# A minibinder for a fungal ubiquitin-like protease family protein, edit by edit

The target is a protein from the leotiomyceta fungi, annotated as containing a ubiquitin-like protease family domain. Its binding site combines strands, loops and a helical patch, offering both polar and hydrophobic surfaces to an 81-residue minibinder.

Target sequence, possibly one domain of the full protein: MVRNKNRLYVALYPTGGGNNEAPRYHWGLLVGPKVEGTSEVPGTRYHVKNNPIDGWVYEELPVRDVRTTNSLLARVLIGKVENDARLKNTFRGVPVIQNDPNWRCRTWVTNAVAAIARDGKSVGTAELDWDKIEATARQYVSSKSAAGRYQNAVDFLGPKPTWDMLENREIVS

Starting binder: DAERNFELKAFGLPLPAHYKLVLINIFESEKELLVRLIRKYIGDREKLKEEVSKWFPGMTDEELDIAVDAFIAGVEEIERQ

Predicted complex (target, then binder):
């Protein structure tokens, strides 16, 4: 019997930093169901955000719909979850660094993916090579932006572009 | 849903497209901070603009006024619910 394993995504969100040649995004991880129906698809976002009072803060955020919530620009599917609790515990163990000018949300995600790989038991089929993940995610969002995908509310409010790195195809346009 | 309403309103603002997307993300991900900043500085609009501007490097003063007004309206909607 085939188990409906949750899916792990890298997710990109807008931020005010960067420039046209080196756009900056906010990076996070999403865990949601394999089967995405036509109604809301609940899941969880895992990331760090910069709070002016507390510095970098780890957040597990339940989301109503993993396809379109939280100003999502795109999702890149990177893995099938074998053990959800173990994956969550792995994320909780990734250090959150203060007082390092080169450390940011993307650094946390990079380290989380490395921790998944070192643990070896929370995901099954997966792409965990960060250089490949980052290049794919940036190229995908850049391509969608250039095509006008984010120009109007009708397109933006629907399900967001999703690339599947395990099967190397687009699963949501 | 105050977040969904903010998203729709943001796309109608006379701002560059990238700033609209950033406004949406801030309203969704920094809601508690926005509420605190607006409550703290509602009587000092220039200080409120200064704090909000930190999310929008390079935004013009006119654009910043638009963004601040949008955030105030969005927070007022949250507080009415």
């Amino acid at each position: 019997m085939v188990r409906n394993k949750n899916r792990l995504y890298v997710a990109l969100y807008p931020t005010g930093g960067g420039n046209n040649e080196a756009p900056r995004y906010h990076w996070g991880l999403l865990v949601g169901p394999k089967v995405e129906g036509t109604s809301e698809v609940p899941g969880t976002r895992y990331h760090v955000k910069n709070n002016p009072i507390d510095g970098w803060v780890y957040e597990e955020l339940p989301v109503r719909d993993v396809r379109t919530t939280n100003s999502l620009l795109a999702r890149v599917l990177i893995g099938k979850v074998e053990n959800d609790a173990r994956l969550k515990n792995t994320f909780r163990g990734v250090p959150v660094i203060q007082n390092d000018p080169n450390w940011r949300c993307r650094t946390w995600v990079t380290n989380a993916v490395a921790a998944i790989a070192r643990d070896g038991k929370s995901v099954g089929t997966a792409e965990l090579d960060w250089d490949k993940i980052e290049a794919t995610a940036r190229q995908y969002v850049s391509s969608k932006s250039a095509a006008g995908r984010y120009q109007n509310a009708v397109d933006f409010l629907g399900p967001k572009p999703t690339w599947d790195m395990l099967e190397n195809r687009e699963i949501v346009s | 849903d105050a977040e969904r309403n903010f998203e729709l309103k943001a796309f109608g603002l006379p701002l560059p497209a990238h700033y609209k997307l950033v406004l949406i993300n801030i309203f969704e991900s920094e809601k508690e901070l926005l509420v605190r900043l607006i409550r703290k500085y509602i009587g000092d609009r220039e200080k409120l603009k200064e704090e909000v501007s930190k999310w929008f490097p390079g935004m013009t003063d006119e654009e910043l006024d638009i963004a601040v007004d949008a955030f105030i309206a969005g927070v007022e909607e949250i507080e009415r619910q």

Every structure and binding outcome here is computed rather than measured.

At the start, binder helix 1 lies against target Ala153, Phe156 and Leu157. Helix 2 runs past target Pro14 and Ser71 toward Lys49 and Pro52. Each variant is built on and compared with the working design, the best-ranked sequence up to that point. Edits always refer to the binder.

## Helix 2 and the region around helix 3

Under p.Phe56Ile, predicted binding is essentially unaffected. Binder Phe56 sits in a loop with no steady target contact, and isoleucine only grazes target Gly16. Neither side chain does much at the interface, and the working design keeps phenylalanine.

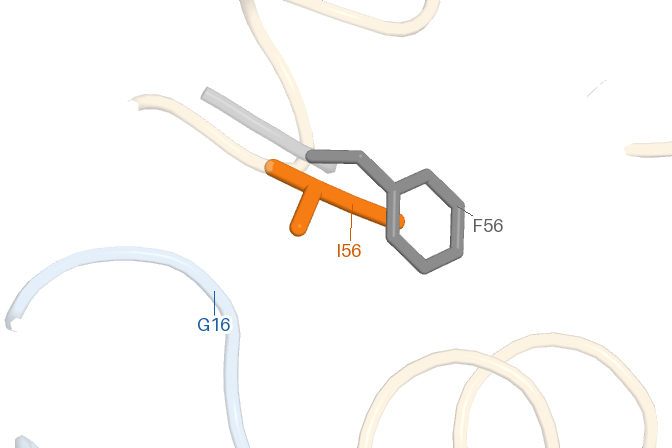
The p.Phe56Ile edit near target Gly16, with the old side chain gray, the new one orange and target residues blue. These views use one predicted model apiece and draw its polar contacts as dashes; the text goes by what most predictions agree on, which may be fewer bonds.

With p.Glu28Arg in place, modelled binding is far weaker than for the working design. Binder Glu28, on helix 2, hydrogen-bonds to the backbone of target Asn70 and Ser71 and to the Ser71 side chain. The arginine variant has no reliable bound arrangement, perhaps because a long, positive side chain cannot accept hydrogen bonds as a carboxylate does. Glu28 stays.

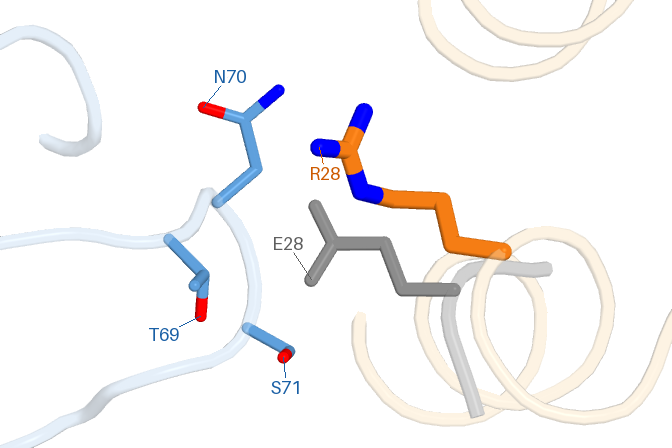
The p.Glu28Arg edit beside target Thr69, Asn70 and Ser71.

The expected effect of p.Arg36Glu on affinity is negligible. Further along helix 2, binder Arg36 only brushes target Ile53, and glutamate makes no lasting contact. This position seems peripheral enough to tolerate a charge reversal, and the edit is not kept.

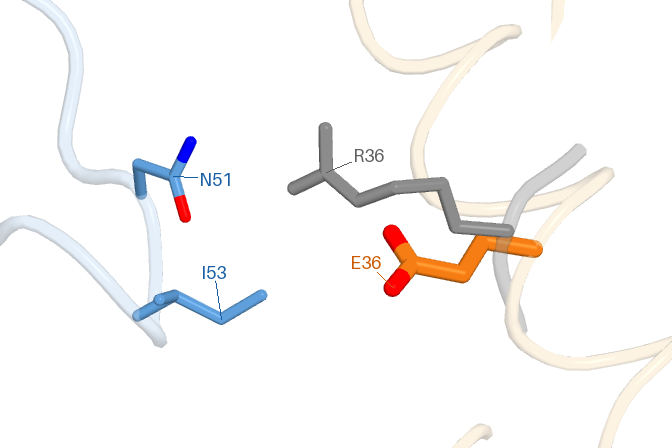
The p.Arg36Glu edit with target Asn51 and Ile53.

The pair p.Asn25Tyr + p.Glu51Leu is expected to improve binding. On helix 2, binder Asn25 rests against target Pro14 and Ser71, hydrogen-bonding with both. Tyrosine gives up those bonds but keeps the packing, extends it to target Tyr13 and His26, and hydrogen-bonds to that histidine. On helix 3, binder Leu51 meets target Ile53, where glutamate had no steady partner.

Elsewhere, binder Glu30 gains a salt bridge to target Lys49, and binder Leu33 reaches target Asn51. Both new side chains plausibly bury more surface, but their contributions cannot be separated here. Both enter the working design.

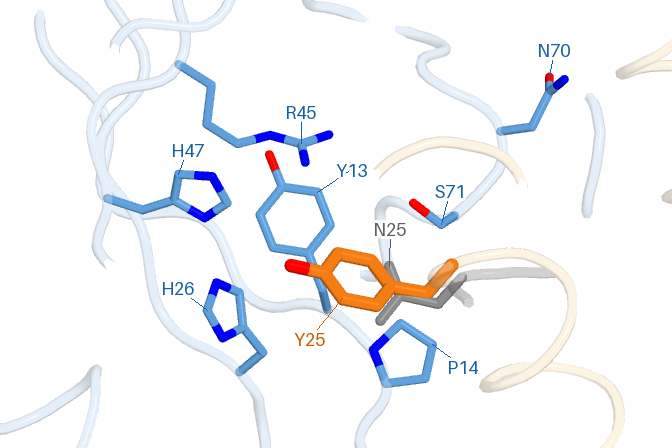
The p.Asn25Tyr edit among target residues including Tyr13, Pro14, His26 and Ser71.

## Along the binding face of helix 2

Under the p.Leu21Phe variant, interaction with the target is predicted to be strongly disfavoured. Binder Leu21 fits against target Pro14 and Phe156, whereas the phenylalanine variant cannot be placed with confidence. Both side chains are hydrophobic, so the size and shape of the ring are the likely problem. Leucine is retained.

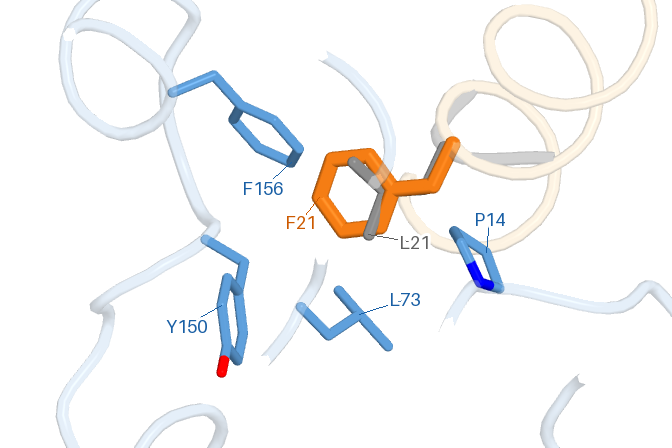
The p.Leu21Phe edit with target Pro14, Leu73, Tyr150 and Phe156.

If p.Glu30Lys is made, the binder is predicted to bind worse. Binder Glu30 lies against target Lys49 and pairs with its positive charge. Lysine instead hydrogen-bonds to the backbone of target Asn50, while binder Leu33 and Leu37 lose their respective contacts with target Asn51 and Ile53. The new bond probably cannot make up for turning an attraction into a repulsion. Glu30 stays.

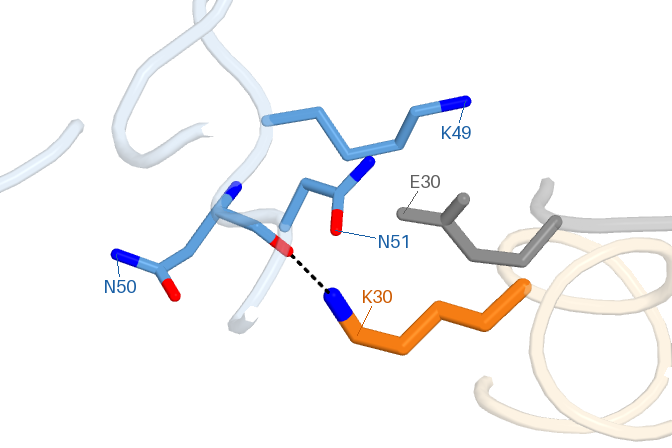
The p.Glu30Lys edit beside target Lys49, Asn50 and Asn51.

Under p.Glu28Leu, computed binding is worse. Leucine rests on target Asn70 but cannot make glutamate's hydrogen bonds to that loop, and binder Ile24 loses touch with target Phe156. Together with the arginine result, this suggests that the loop needs a hydrogen-bond acceptor. The edit is dropped.

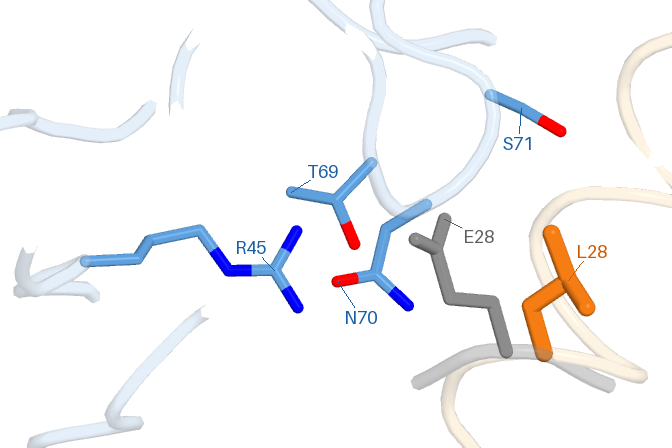
The p.Glu28Leu edit with target Arg45, Thr69, Asn70 and Ser71.

With p.Tyr25Gly in place, predicted binding is weaker than for the working design. Tyrosine's contacts with target Tyr13, Pro14 and His26 disappear, leaving a faint touch on Ser71. The losses spread: binder Glu7 leaves target Leu157, binder Ile24 leaves target Phe156, and the backbone of binder Ser29 loses its hydrogen bond to target Lys49. The ring appears to help seat the binder, although glycine may also loosen the helix. Tyr25 stays.

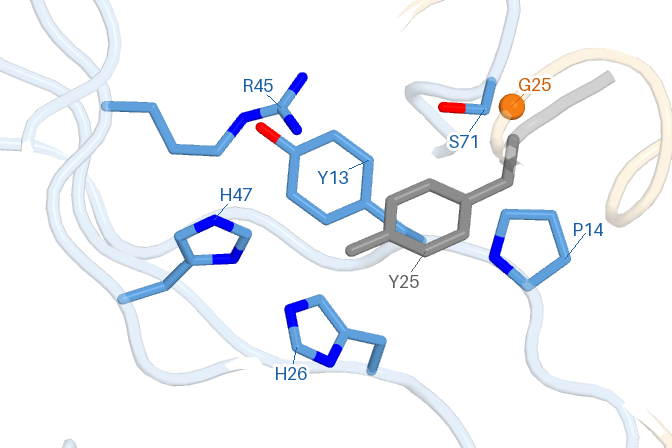
The p.Tyr25Gly edit among target residues including Tyr13, Pro14, His26 and Ser71.

The computed effect of p.Ala17Asn on affinity is beneficial. Binder Ala17, early in helix 2, has no steady partner. Asparagine reaches far enough to hydrogen-bond to the backbone of target Tyr150 and lie against Gln151, and binder Arg4 picks up target Leu157. These gains seem to outweigh the lost contact between binder Leu33 and target Asn51. Asn17 joins the working design.

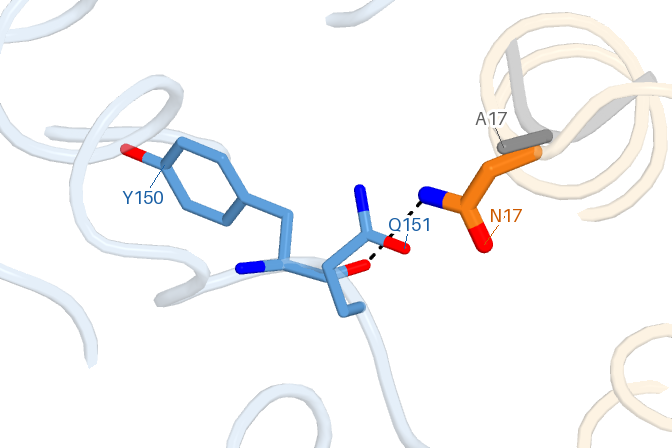
The p.Ala17Asn edit beside target Tyr150 and Gln151.

## Around the target's helical patch

The edit p.Phe11Lys is expected to weaken binding severely. On helix 1, binder Phe11 spreads its ring across target Gln151, Asn152, Ala153 and Phe156. With lysine, no convincing complex emerges. A flexible, charged chain is probably a poor substitute for a flat hydrophobic surface here, and the working design keeps Phe11.

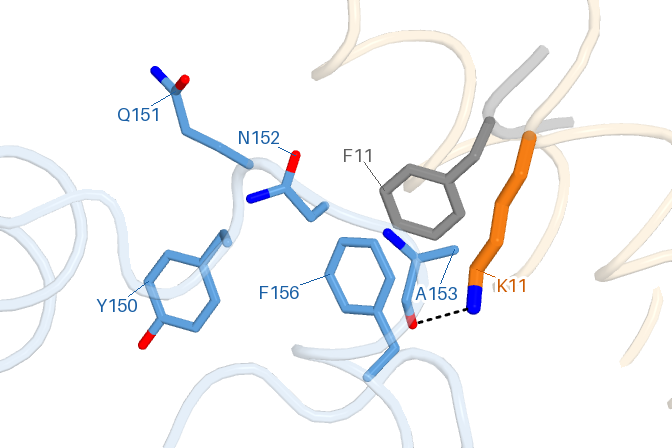
The p.Phe11Lys edit with target Tyr150, Gln151, Asn152, Ala153 and Phe156.

Under the p.Leu21Trp + p.Trp55Ile variant, the modelled interaction is heavily disfavoured. In the working design, binder Leu21 contacts target Pro14 and Phe156, while binder Trp55, on helix 3, leans on target Pro52. The variant has no dependable placement. Crowding at position 21 would match the phenylalanine result, but losing Trp55 may also matter. Neither edit is kept.

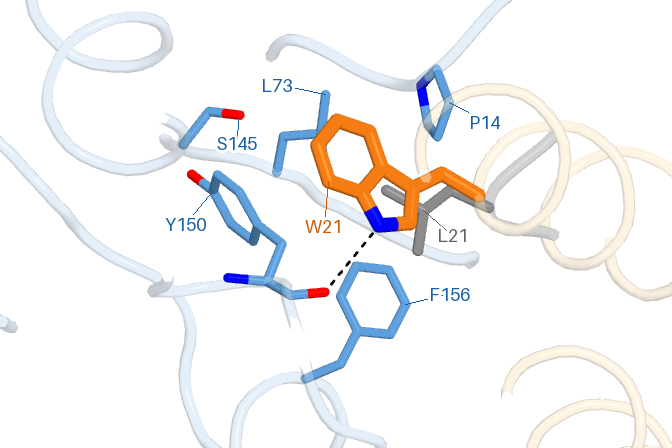
The p.Leu21Trp edit among target residues including Pro14, Leu73, Tyr150 and Phe156.

If p.Phe11Gly + p.Tyr25Ser is made, the binder is expected to bind far worse. The pair removes the ring that covers target Ala153 and Phe156 along with the ring that meets target Tyr13 and His26, and the binder's position becomes uncertain. Such small replacements presumably leave both surfaces uncovered, though the cost cannot be divided between them. Both aromatic residues stay.

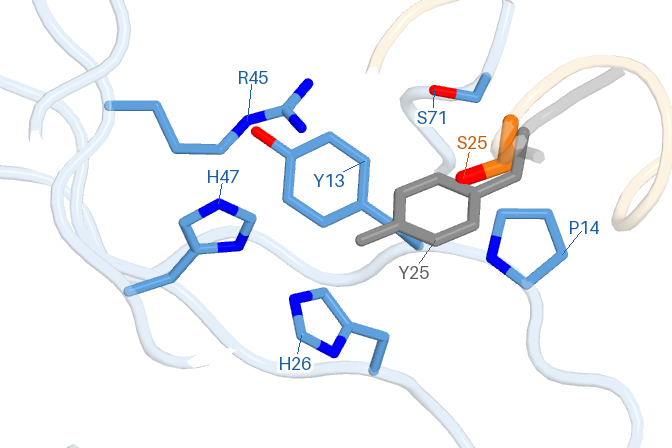
The p.Tyr25Ser edit among target residues including Tyr13, Pro14, His26 and Ser71.

Under p.Leu8Tyr, predicted binding is about the same. Binder Leu8, on helix 1, touches target Leu157, and tyrosine adds target Ala153. Binder Glu28 and Leu33 gain packing against target Asn70 and Asn51 respectively, while binder Arg4 loses target Leu157. There seems to be room for a ring, but extra contacts do not guarantee a better design. Leu8 remains.

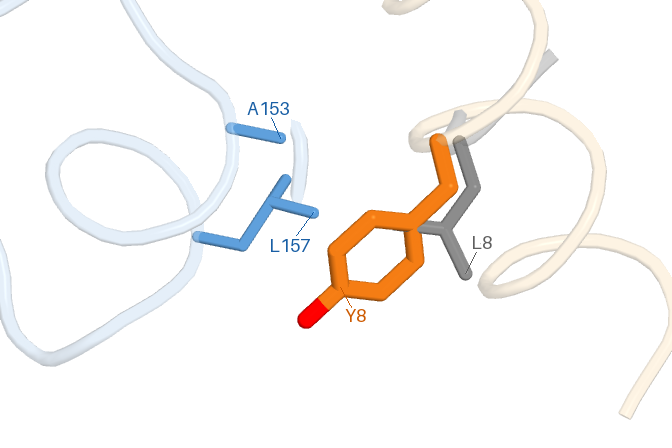
The p.Leu8Tyr edit beside target Ala153 and Leu157.

With p.Leu21Phe + p.Trp55Phe in place, computed binding is far weaker than for the working design. The edits put a ring where leucine meets target Pro14 and Phe156, and shrink the ring lying on target Pro52. No trustworthy complex results. Since p.Leu21Phe alone was already very damaging, this says little about binder position 55. Both edits are set aside.

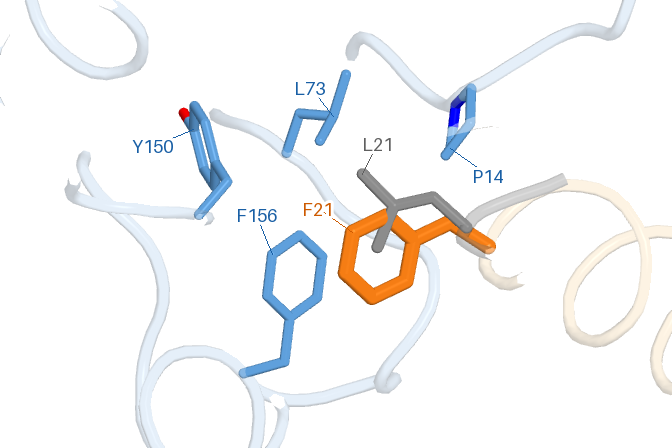
The p.Leu21Phe edit with target Pro14, Leu73, Tyr150 and Phe156.

The predicted effect of p.Phe11Ile + p.Val22Thr on affinity is strongly detrimental. Binder Phe11 normally covers the patch around target Ala153, and binder Val22, on helix 2, contacts target Pro14, Thr15 and Gly16. The variant finds no well-defined fit. Isoleucine lacks the ring's flat face and threonine adds polarity to a packing position, so either could be responsible. The working design is unchanged.

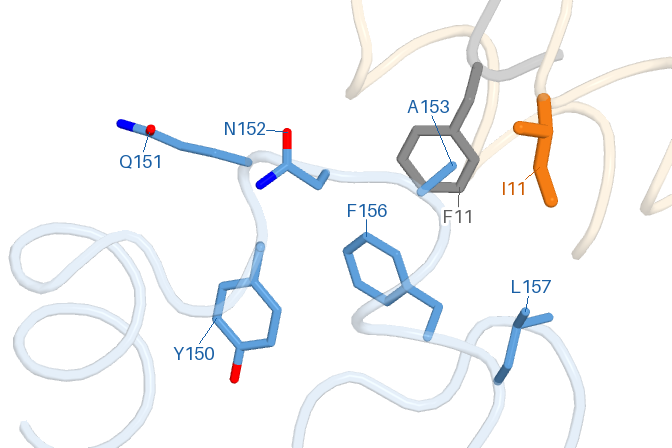
The p.Phe11Ile edit among target residues including Gln151, Asn152, Ala153 and Phe156.

## The loop after helix 3 and the middle of helix 2

Made on the current working design, p.Phe56Ile is expected to improve binding. Neither phenylalanine nor isoleucine holds a steady target contact from this loop, so the contacts do not explain the result. The same edit was neutral in the starting binder, which suggests that its value may depend on the rest of the sequence. Ile56 is carried forward.

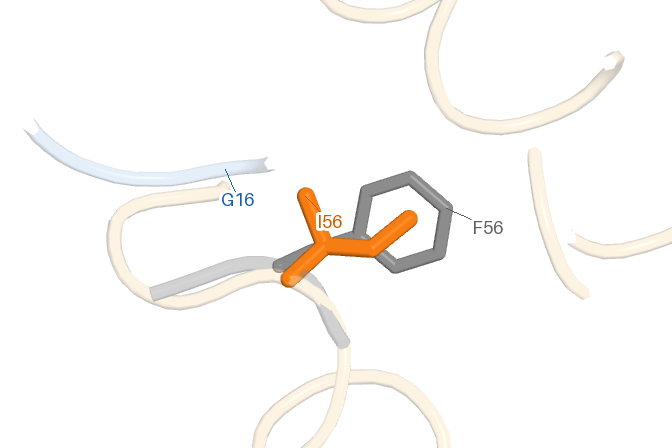
The p.Phe56Ile edit near target Gly16.

Under the p.Ser29Val variant, interaction with the target is predicted to be favoured. The hydrogen bond from this helix 2 position to target Lys49 uses the binder's backbone, so it survives the swap. Next door, binder Glu28 gains a hydrogen bond to target Thr69. Valine makes no new contact of its own and may act by subtly shifting how the helix sits. The edit is kept.

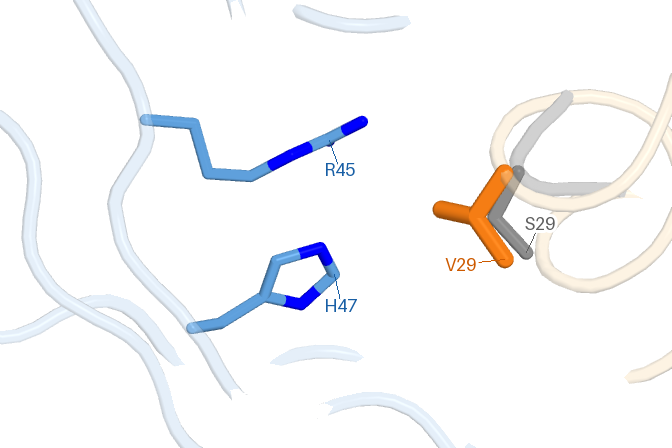
The p.Ser29Val edit beside target Arg45 and His47.

## The whole interface

The best design overall carries p.Ala17Asn + p.Asn25Tyr + p.Ser29Val + p.Glu51Leu + p.Phe56Ile. Its predicted binding is far better than the starting binder's, and its interface is modelled with confidence.

Final binder: DAERNFELKAFGLPLPNHYKLVLIYIFEVEKELLVRLIRKYIGDREKLKELVSKWIPGMTDEELDIAVDAFIAGVEEIERQ

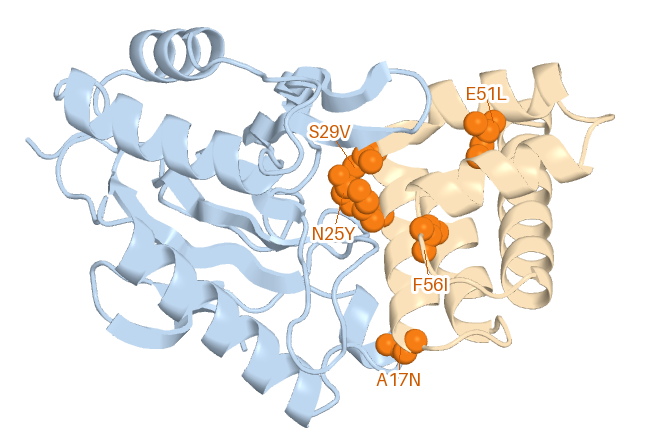
The final complex, with the target pale blue, the binder pale orange and side chains that differ from the start shown as orange spheres.

The predictions favour a binder whose helix 2 spans the site while helix 1 covers the target's helical patch. The central packing positions each prefer a particular shape. Binder position 11 suits a phenylalanine ring against target Ala153 and Phe156. Position 21 suits leucine against target Pro14 and Phe156, and position 25 suits a tyrosine that reaches target Tyr13 and His26.

Around these, the models favour well-placed polar groups: glutamate at binder position 28 for the target's Thr69 to Ser71 loop and, in the final complex, a salt bridge to target Arg45; glutamate at 30 for target Lys49; and asparagine at 17 for the backbone of target Tyr150. Binder Val29 and Ile56 are preferred for less clear reasons, while Leu51, which ends up against target Pro52, is never assessed alone. Binder positions 8 and 36 tolerate the substitutions tried.

The changes to avoid, according to the predictions, are bulky aromatic rings at binder position 21, removal of the rings at 11 or 25, loss of the carboxylate at 28, and positive charge at either 28 or 30.